# Redesigning a minibinder for Ribonuclease E

The target is Ribonuclease E from Cyanophyceae: MDLPSGGYIIIEPTEALTVIDVNSGSFTRSATSRETVLWTNSEAATEIARQLRLRNIGGVIIVDFIDMDSRRDQLKLLEHFNKALKVDKARPQIAQLSELGLVELTRKRQGKTFMSCLGNPVPSAVV

The starting minibinder: SPEAARREREQLTVRFGEIMRFYRRRLAAAPDGDEADEIRRKIDRLQRGFPIELRAIDERGAQ

Predicted structure:
Amino acid sequence: MDLPSGGYIIIEPTEALTVIDVNSGSFTRSATSRETVLWTNSEAATEIARQLRLRNIGGVIIVDFIDMDSRRDQLKLLEHFNKALKVDKARPQIAQLSELGLVELTRKRQGKTFMSCLGNPVPSAVV
Amino acid sequence: SPEAARREREQLTVRFGEIMRFYRRRLAAAPDGDEADEIRRKIDRLQRGFPIELRAIDERGAQ
């Protein structure tokens, strides 16, 4: 999935979690530019937030953004990502930026999981 | 707490395993030298970071 700046993202569901990988793509000659990396990561964060809703991705989600040396830029990215996630009714929550450089979040699944739970008499009638 | 740290280590180990499996599959399928190099850098960073994160978990759990 291509980003406007020339980067791209890969979204890979697995059995335990969803991995999202952010890549610089073909702009390697400017990939070391601090501003370019922050810009691409910010585009990715917006698109990831959109895709989580569109695809109804729930559970544990791990995002590997393009590596950033500046803690200030890391905090700017997390603030932007949190804003992009705020409109989501599934209440995604960023757990942390780990020492691995990964952003972990959780998101409640909507719709399909609810419908699957209605296959038997509903226990929620019991308090 | 020692028990909370143990659970956190187990969770991290599972997540690290899943992410490493993902990147190794991508590396095996990557015909392009630039793409393969980028994936190798991600694998290297994760491999170096994993023991550091485990130690941080243990230090938090020492109380």
């Amino acid at each position: 999935m291509d980003l406007p700046s020339g980067g791209y993202i890969i979204i890979e569901p697995t059995e335990a979690l969803t991995v999202i990988d952010v890549n610089s793509g073909s702009f390697t000659r400017s990939a070391t530019s601090r501003e370019t990396v922050l810009w691409t990561n910010s585009e990715a964060a917006t698109e990831i937030a959109r895709q989580l809703r569109l695809r109804n991705i729930g559970g544990v989600i791990i995002v590997d953004f393009i590596d950033m040396d500046s803690r200030r830029d890391q905090l700017k990215l997390l603030e932007h990502f949190n804003k992009a996630l705020k409109v989501d009714k599934a209440r995604p929550q960023i757990a942390q930026l780990s020492e691995l450089g990964l952003v972990e979040l959780t998101r409640k699944r909507q719709g399909k999981t609810f419908m699957s739970c209605l296959g038997n008499p509903v226990p929620s009638a019991v308090v | 707490s020692p028990e909370a740290a143990r659970r956190e280590r187990e969770q991290l180990t599972v997540r690290f395993g899943e992410i490493m499996r993902f990147y190794r599959r991508r590396l095996a399928a990557a015909p392009d030298g630039d793409e393969a190099d980028e994936i190798r850098r991600k694998i290297d960073r994760l491999q170096r970071g994993f023991p550091i994160e485990l130690r941080a978990i243990d230090e938090r759990g020492a109380q």

All structures here, and all verdicts on whether a change helps binding, are computed rather than measured.

## Candidate 1: Y23A/R26H

In the starting design, our first reference, binder Tyr23 hydrogen-bonds to target Asp21 and Asp64. Binder Arg26 rests against target Ile10 and forms a salt bridge with Asp21. With Y23A/R26H, the binder is a weaker predicted hit.

Ala23 makes no lasting contact, while His26 hydrogen-bonds to target Tyr8 and Asp21 and touches Asn23. Giving up a positive charge beside the aspartate may hurt, but the two changes cannot be separated.

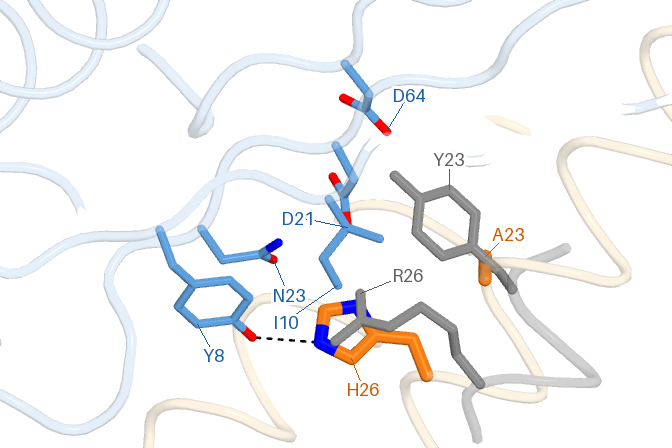
Y23A/R26H near target Asp21 and Asp64, with old side chains gray, new ones orange and target residues blue. Each close-up shows one of several predicted models, with close polar atoms joined by dashes; some don't hold up in repeat predictions, and the text doesn't count them.

## Candidate 2: E18L

Binder Glu18 hydrogen-bonds to target Thr14 and lies against Ala16 and Leu17. With E18L included, the binder is predicted to outbind the reference, and the change is kept.

Leu18 spreads along the target from Thr14 to Leu17, and binder Arg21 gains a salt bridge to target Glu15. Leucine probably suits the nonpolar groups here, and it removes a negative charge near that glutamate.

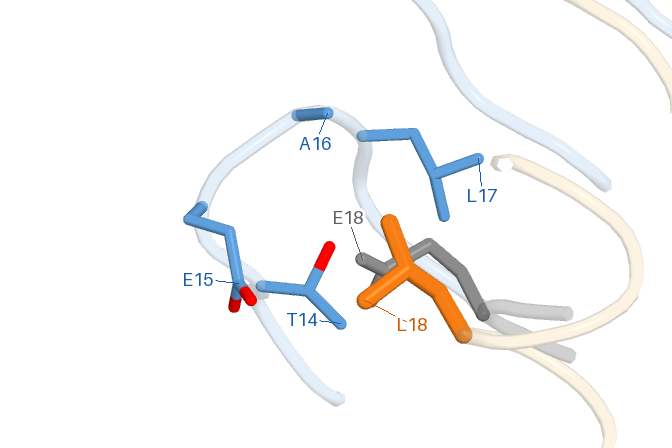
E18L beside target Thr14, Glu15, Ala16 and Leu17.

## Candidate 3: R15W

Binder Arg15, on the first helix, touches target Leu17 and Val60 and forms a salt bridge with Glu104. R15W makes the binder more potent in the prediction, and joins E18L in the reference.

Trp15 contacts the same residues without the salt bridge. Covering these hydrophobic strand residues with a broad ring seems to be worth more than the charge pair.

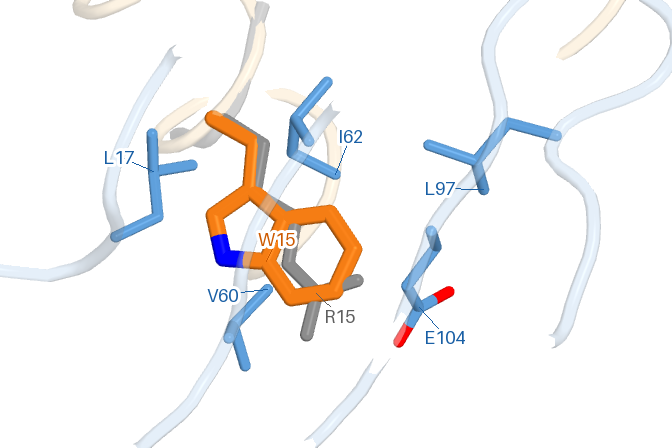
R15W among target Leu17, Val60 and Glu104.

## Candidate 4: L12A/K42H

Binder Leu12 only grazes target Leu100. Binder Lys42, on the second helix, forms a salt bridge with target Asp21 and hydrogen-bonds to Asn23 and the Val22 backbone. Owing to L12A/K42H, the modelled complex weakens sharply.

Ala12 has no persistent partner, and His42 merely brushes target Asp64. A shorter, mostly neutral histidine probably cannot maintain lysine's polar network, although L12A may share the blame.

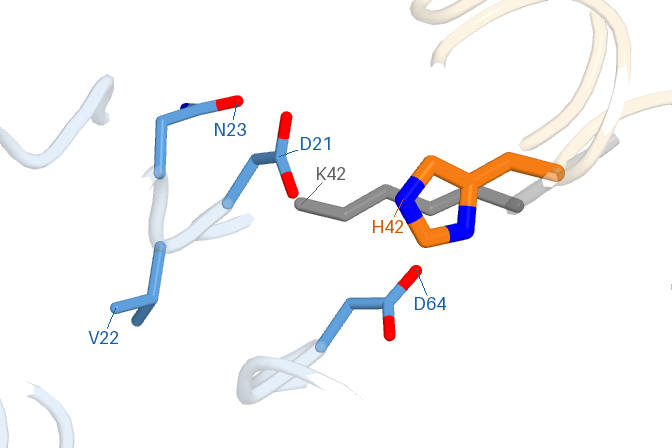
K42H near target Asp21, Val22, Asn23 and Asp64.

## Candidate 5: L18G

Binder Leu18 sits against Thr14 and Ala16 in a target loop. With L18G, the binder is expected to hold the target far more loosely.

Those contacts vanish with the side chain. Glycine likely leaves the loop uncovered, and its flexibility may also destabilize the binder's first helix.

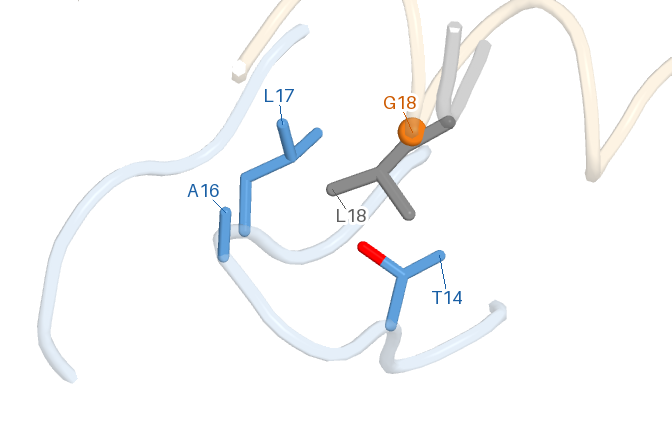
L18G beside target Thr14, Ala16 and Leu17.

## Candidate 6: E35Y/E38D

Binder Glu35 hydrogen-bonds to target Tyr8, while binder Glu38 touches target Asn23 and hydrogen-bonds to Ser24. For E35Y/E38D, predicted binding is lower.

Tyr35 reaches target Asp21 and Asn23, but the shorter Asp38 falls out of contact. Binder Arg26 also loses its bonds to target Tyr8, Asp21 and Asn23, so the pair may disrupt more of this polar network than it adds.

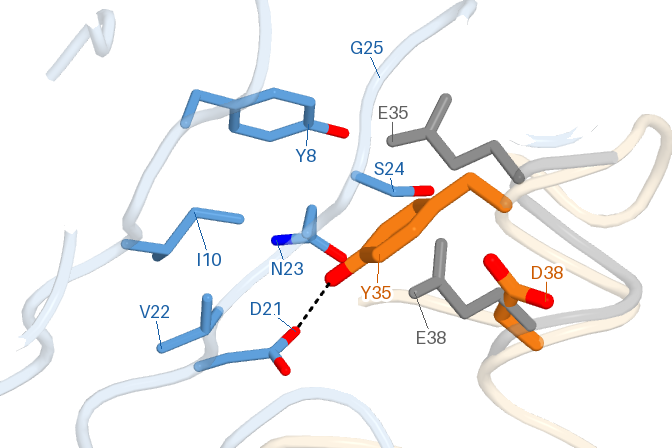
E35Y/E38D near target Tyr8, Asp21, Asn23 and Ser24.

## Candidate 7: F22L

Binder Phe22 lies across the target's strands, meeting Ile10, Glu12, Val19 and Asp21. F22L gives a much weaker predicted hit than the reference.

Leu22 retains only target Glu12 and Val19, and binder Leu18 loses its hold on target Thr14 and Ala16. The wide, flat ring appears to be needed to span this surface and perhaps to seat the neighboring helical turn.

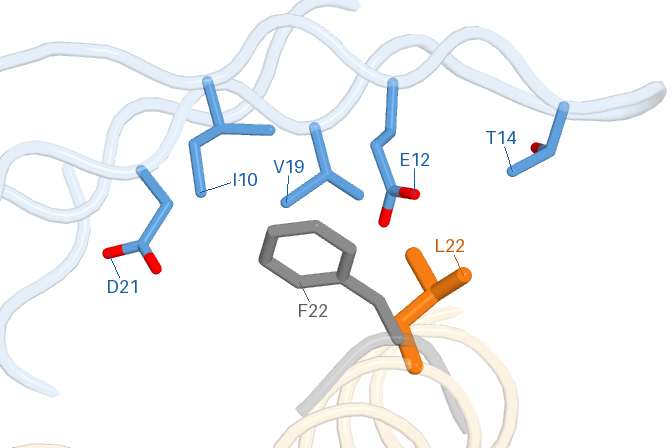
F22L over target Ile10, Glu12, Val19 and Asp21.

## Candidate 8: E38R

Binder Glu38 contacts target Asn23 and Ser24. With E38R included, the binder is predicted to track the reference closely, so the change is not adopted.

Arg38 forms a salt bridge with target Asp21 and a hydrogen bond with Asn23. Meanwhile, binder Arg26 and Lys42 lose their own bonds to that asparagine, suggesting an even trade at an already busy site.

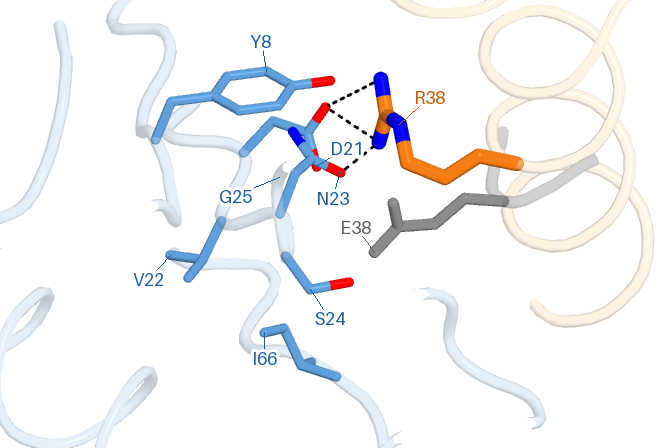
E38R near target Asp21, Asn23 and Ser24.

## Candidate 9: Y23L/K42R

Binder Tyr23 bonds to target Asp21 and Asp64, and binder Lys42 to target Asp21, Val22 and Asn23. Y23L/K42R is predicted to make the binder far less potent.

This candidate cannot be placed reliably on the target, so there are no trustworthy contacts to explain the loss or assign it to either change.

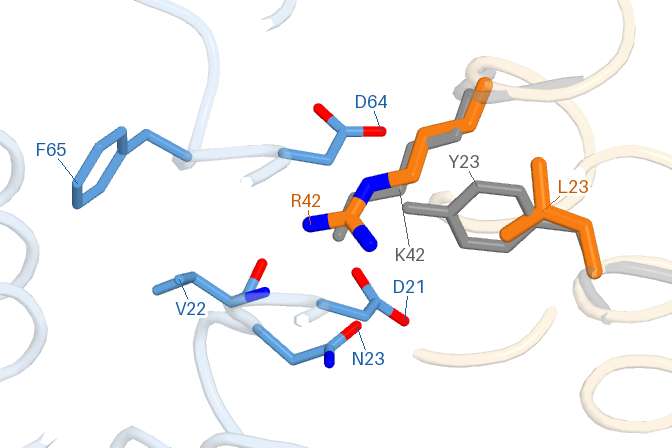
Y23L/K42R overlaid on the reference pose, near target Asp21, Val22, Asn23 and Asp64.

## Candidate 10: Y23V/I52N

Binder Tyr23 engages target Asp21 and Asp64, while binder Ile52 leans on target Glu99. After Y23V/I52N, the modelled complex holds about as well as before, and the reference stands.

Val23 loses the aspartates, and Asn52 still touches target Glu99. Binder Leu12 and Phe16 pick up target Leu97 and Leu100 respectively, which may compensate. The tyrosine's hydrogen bonds look dispensable, at least in this pairing.

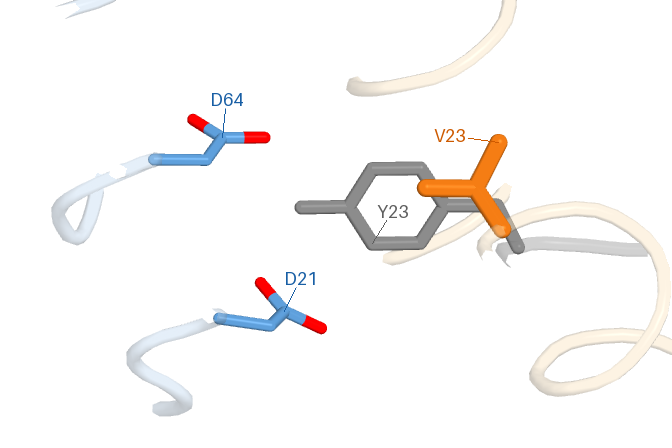
Y23V beside target Asp21 and Asp64.

## Candidate 11: W15Y

Binder Trp15 covers target Leu17, Val60 and Glu104. With W15Y, the binder is expected to bind much like the reference, which keeps its tryptophan.

Tyr15 lets go of target Glu104 but retains Leu17 and Val60. This suggests that covering the hydrophobic pair is what matters, and that either ring can do it.

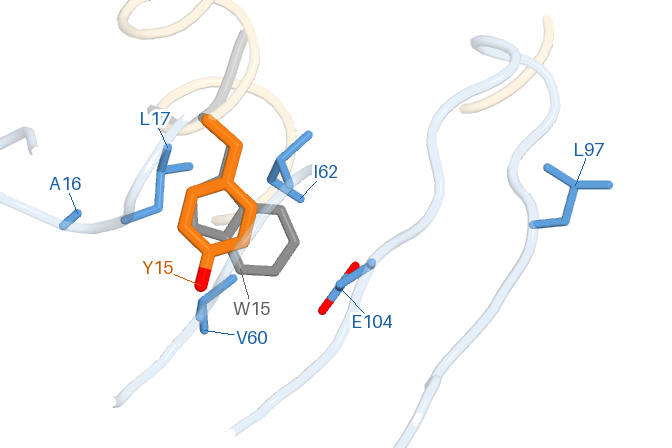
W15Y among target Leu17, Val60 and Glu104.

## Candidate 12: D34Q

Binder Asp34 makes only a glancing contact with target Thr28. For D34Q, computed binding is steady, and the change is left out.

Gln34 rests against target Arg29, in a peripheral contact that probably contributes little.

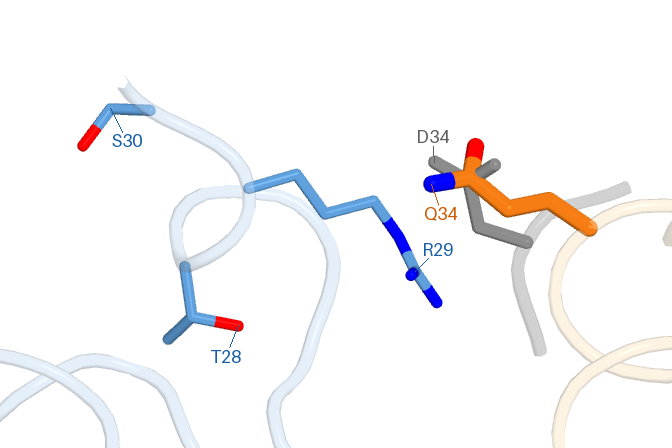
D34Q near target Thr28, Arg29 and Ser30.

## Candidate 13: D32S

Binder Asp32 sits in the loop between the helices, with no regular partner on the target. The binder with D32S is a comparable predicted hit, so the reference is unchanged.

Ser32 also stays clear of the target, which likely explains the tolerance.

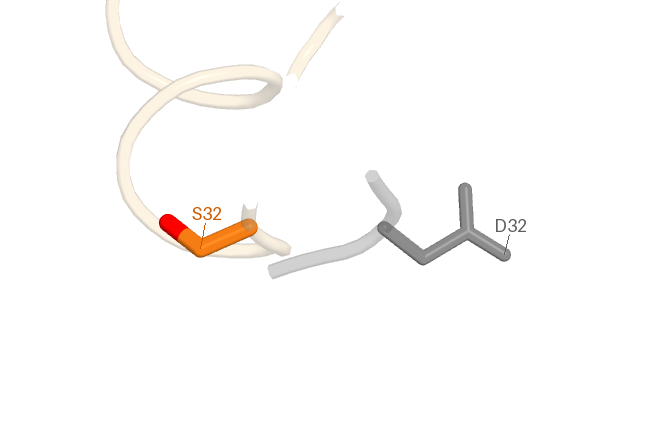
D32S with the old binder overlaid on the new pose, and no target residue near enough to draw.

## Candidate 14: L46W

Binder Leu46 nestles against target Leu100 and Leu102. With L46W included, the binder is predicted to underperform the reference.

Trp46 keeps both partners, reaches target Ile62 and hydrogen-bonds to Asp64. These added contacts do not explain the decline, though the bulky ring may fit with some strain.

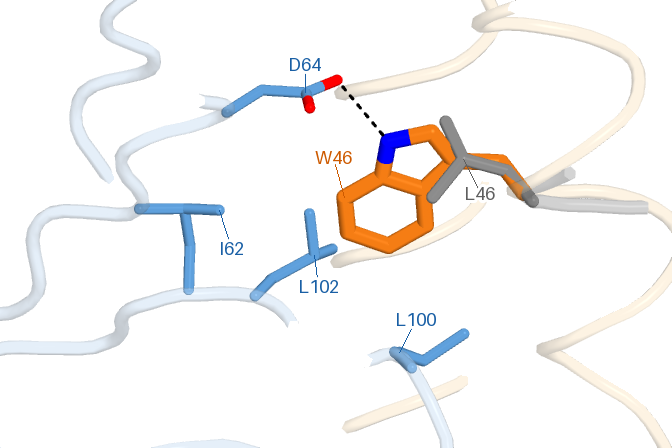
L46W among target Ile62, Asp64, Leu100 and Leu102.

## Candidate 15: L18I/E53K

Binder Leu18 touches target Thr14 and Ala16, and binder Glu53 touches target Glu99. L18I/E53K leaves the binder much less potent in the prediction.

Ile18 swaps target Ala16 for Leu17, while Lys53 gains a salt bridge to target Glu99. Isoleucine branches close to the backbone and may fit the loop poorly, but the charge reversal could also be costly despite its new bond.

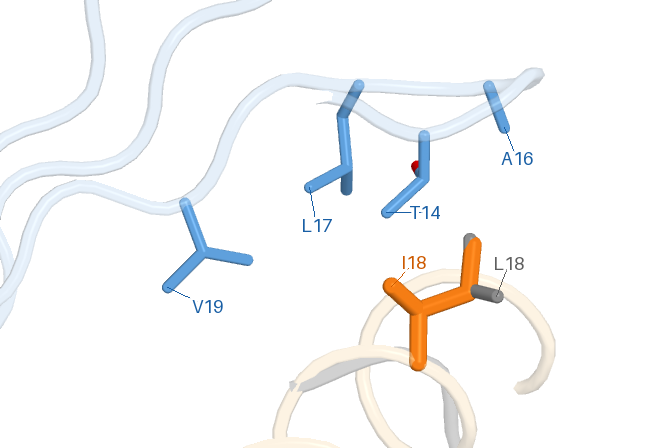
L18I beside target Thr14, Ala16 and Leu17.

## Candidate 16: P2R/I52E

Binder Pro2 lies off the interface at the start of the first helix, and binder Ile52 contacts target Glu99. Owing to P2R/I52E, the modelled complex strengthens, and both changes enter the reference.

Arg2 finds no stable partner, and Glu52 stays against target Glu99. Binder Leu12 and Glu53 now touch target Leu97, and Glu53 hydrogen-bonds to the target's Ser98 backbone. The binder may sit better along this edge, though neither change can be credited alone.

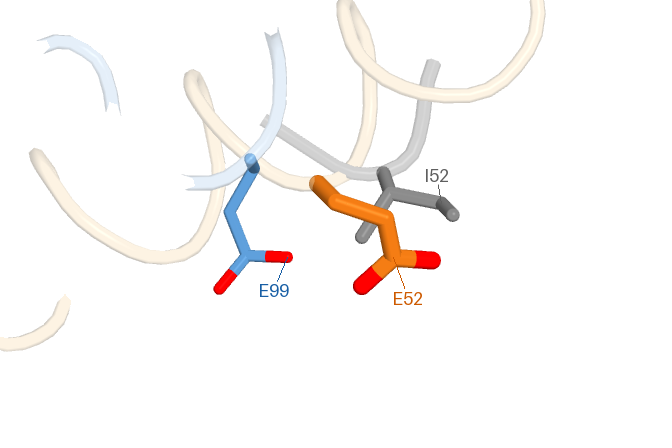
I52E beside target Glu99.

## Candidate 17: E38K/K42R

Binder Glu38 now only skims target Asn23 and Ser24, while binder Lys42 still bonds to target Asp21, Val22 and Asn23. With E38K/K42R, the predicted grip is far looser.

Lys38 makes no lasting contact. Arg42 pairs with target Asp21 and Asp64 but loses Asn23. Binder Arg45 gives up its salt bridge to target Asp64, and binder Arg26 its bonds to target Tyr8 and Asn23. The larger Arg42 may displace its neighbors, though E38K could contribute.

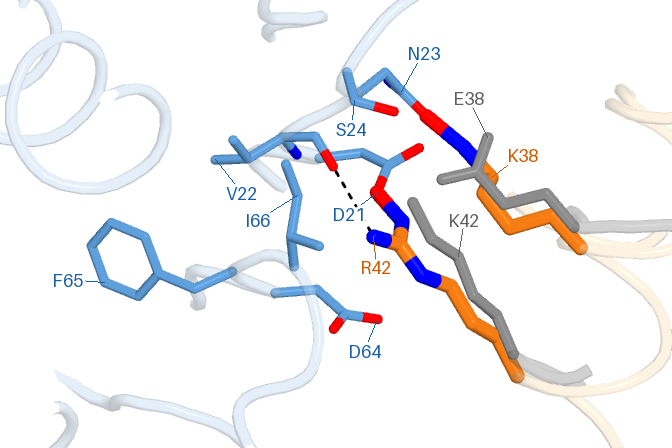
E38K/K42R near target Asp21, Asn23, Ser24 and Asp64.

## Candidate 18: E52A

Binder Glu52 lies against target Glu99. For E52A, predicted binding is about level, and the reference keeps its glutamate.

Ala52 preserves the contact. The earlier gain from P2R/I52E therefore probably does not depend on a negative charge here.

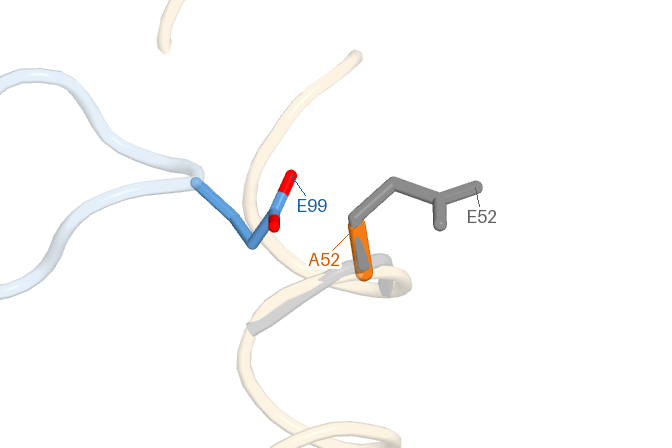
E52A beside target Glu99.

## What this target wants

The best design carries P2R/R15W/E18L/I52E. It has a confidently modelled interface and is predicted to bind far better than the start.

Its sequence: SREAARREREQLTVWFGLIMRFYRRRLAAAPDGDEADEIRRKIDRLQRGFPEELRAIDERGAQ

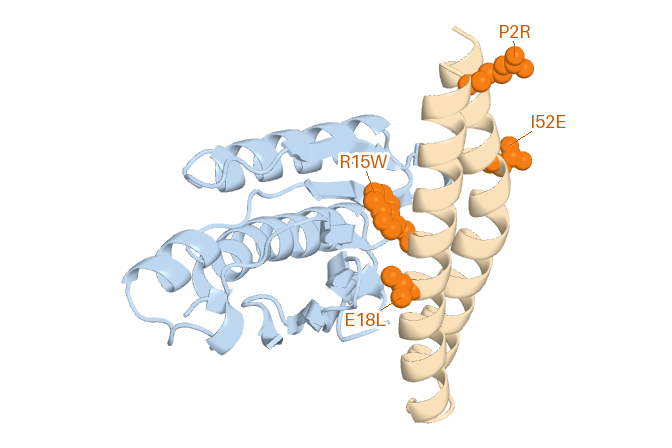
The final complex, with the target pale blue, the binder pale orange and the P2R/R15W/E18L/I52E side chains as orange spheres.

On the binder's first helix, the predictions favor a nonpolar face. That means tryptophan or tyrosine at position 15 over target Leu17 and Val60, leucine at 18 against target Thr14 and Ala16, and phenylalanine at 22 across target Ile10 and Val19. On the second helix, they prefer leucine to tryptophan at 46, facing target Leu100 and Leu102.

Around target Asp21 and Asp64, they favor keeping the binder's positively charged Arg26, Lys42 and Arg45. Every candidate that replaces Lys42 fares far worse, although each carries a second change, and Arg45 is never varied. Binder positions 32, 34 and 52 look tolerant, and 38 accepts arginine.

The predictions argue against shrinking binder Leu18 or Phe22, adding bulk at 46, or disturbing the charged network, even when the change brings a new hydrogen bond or salt bridge.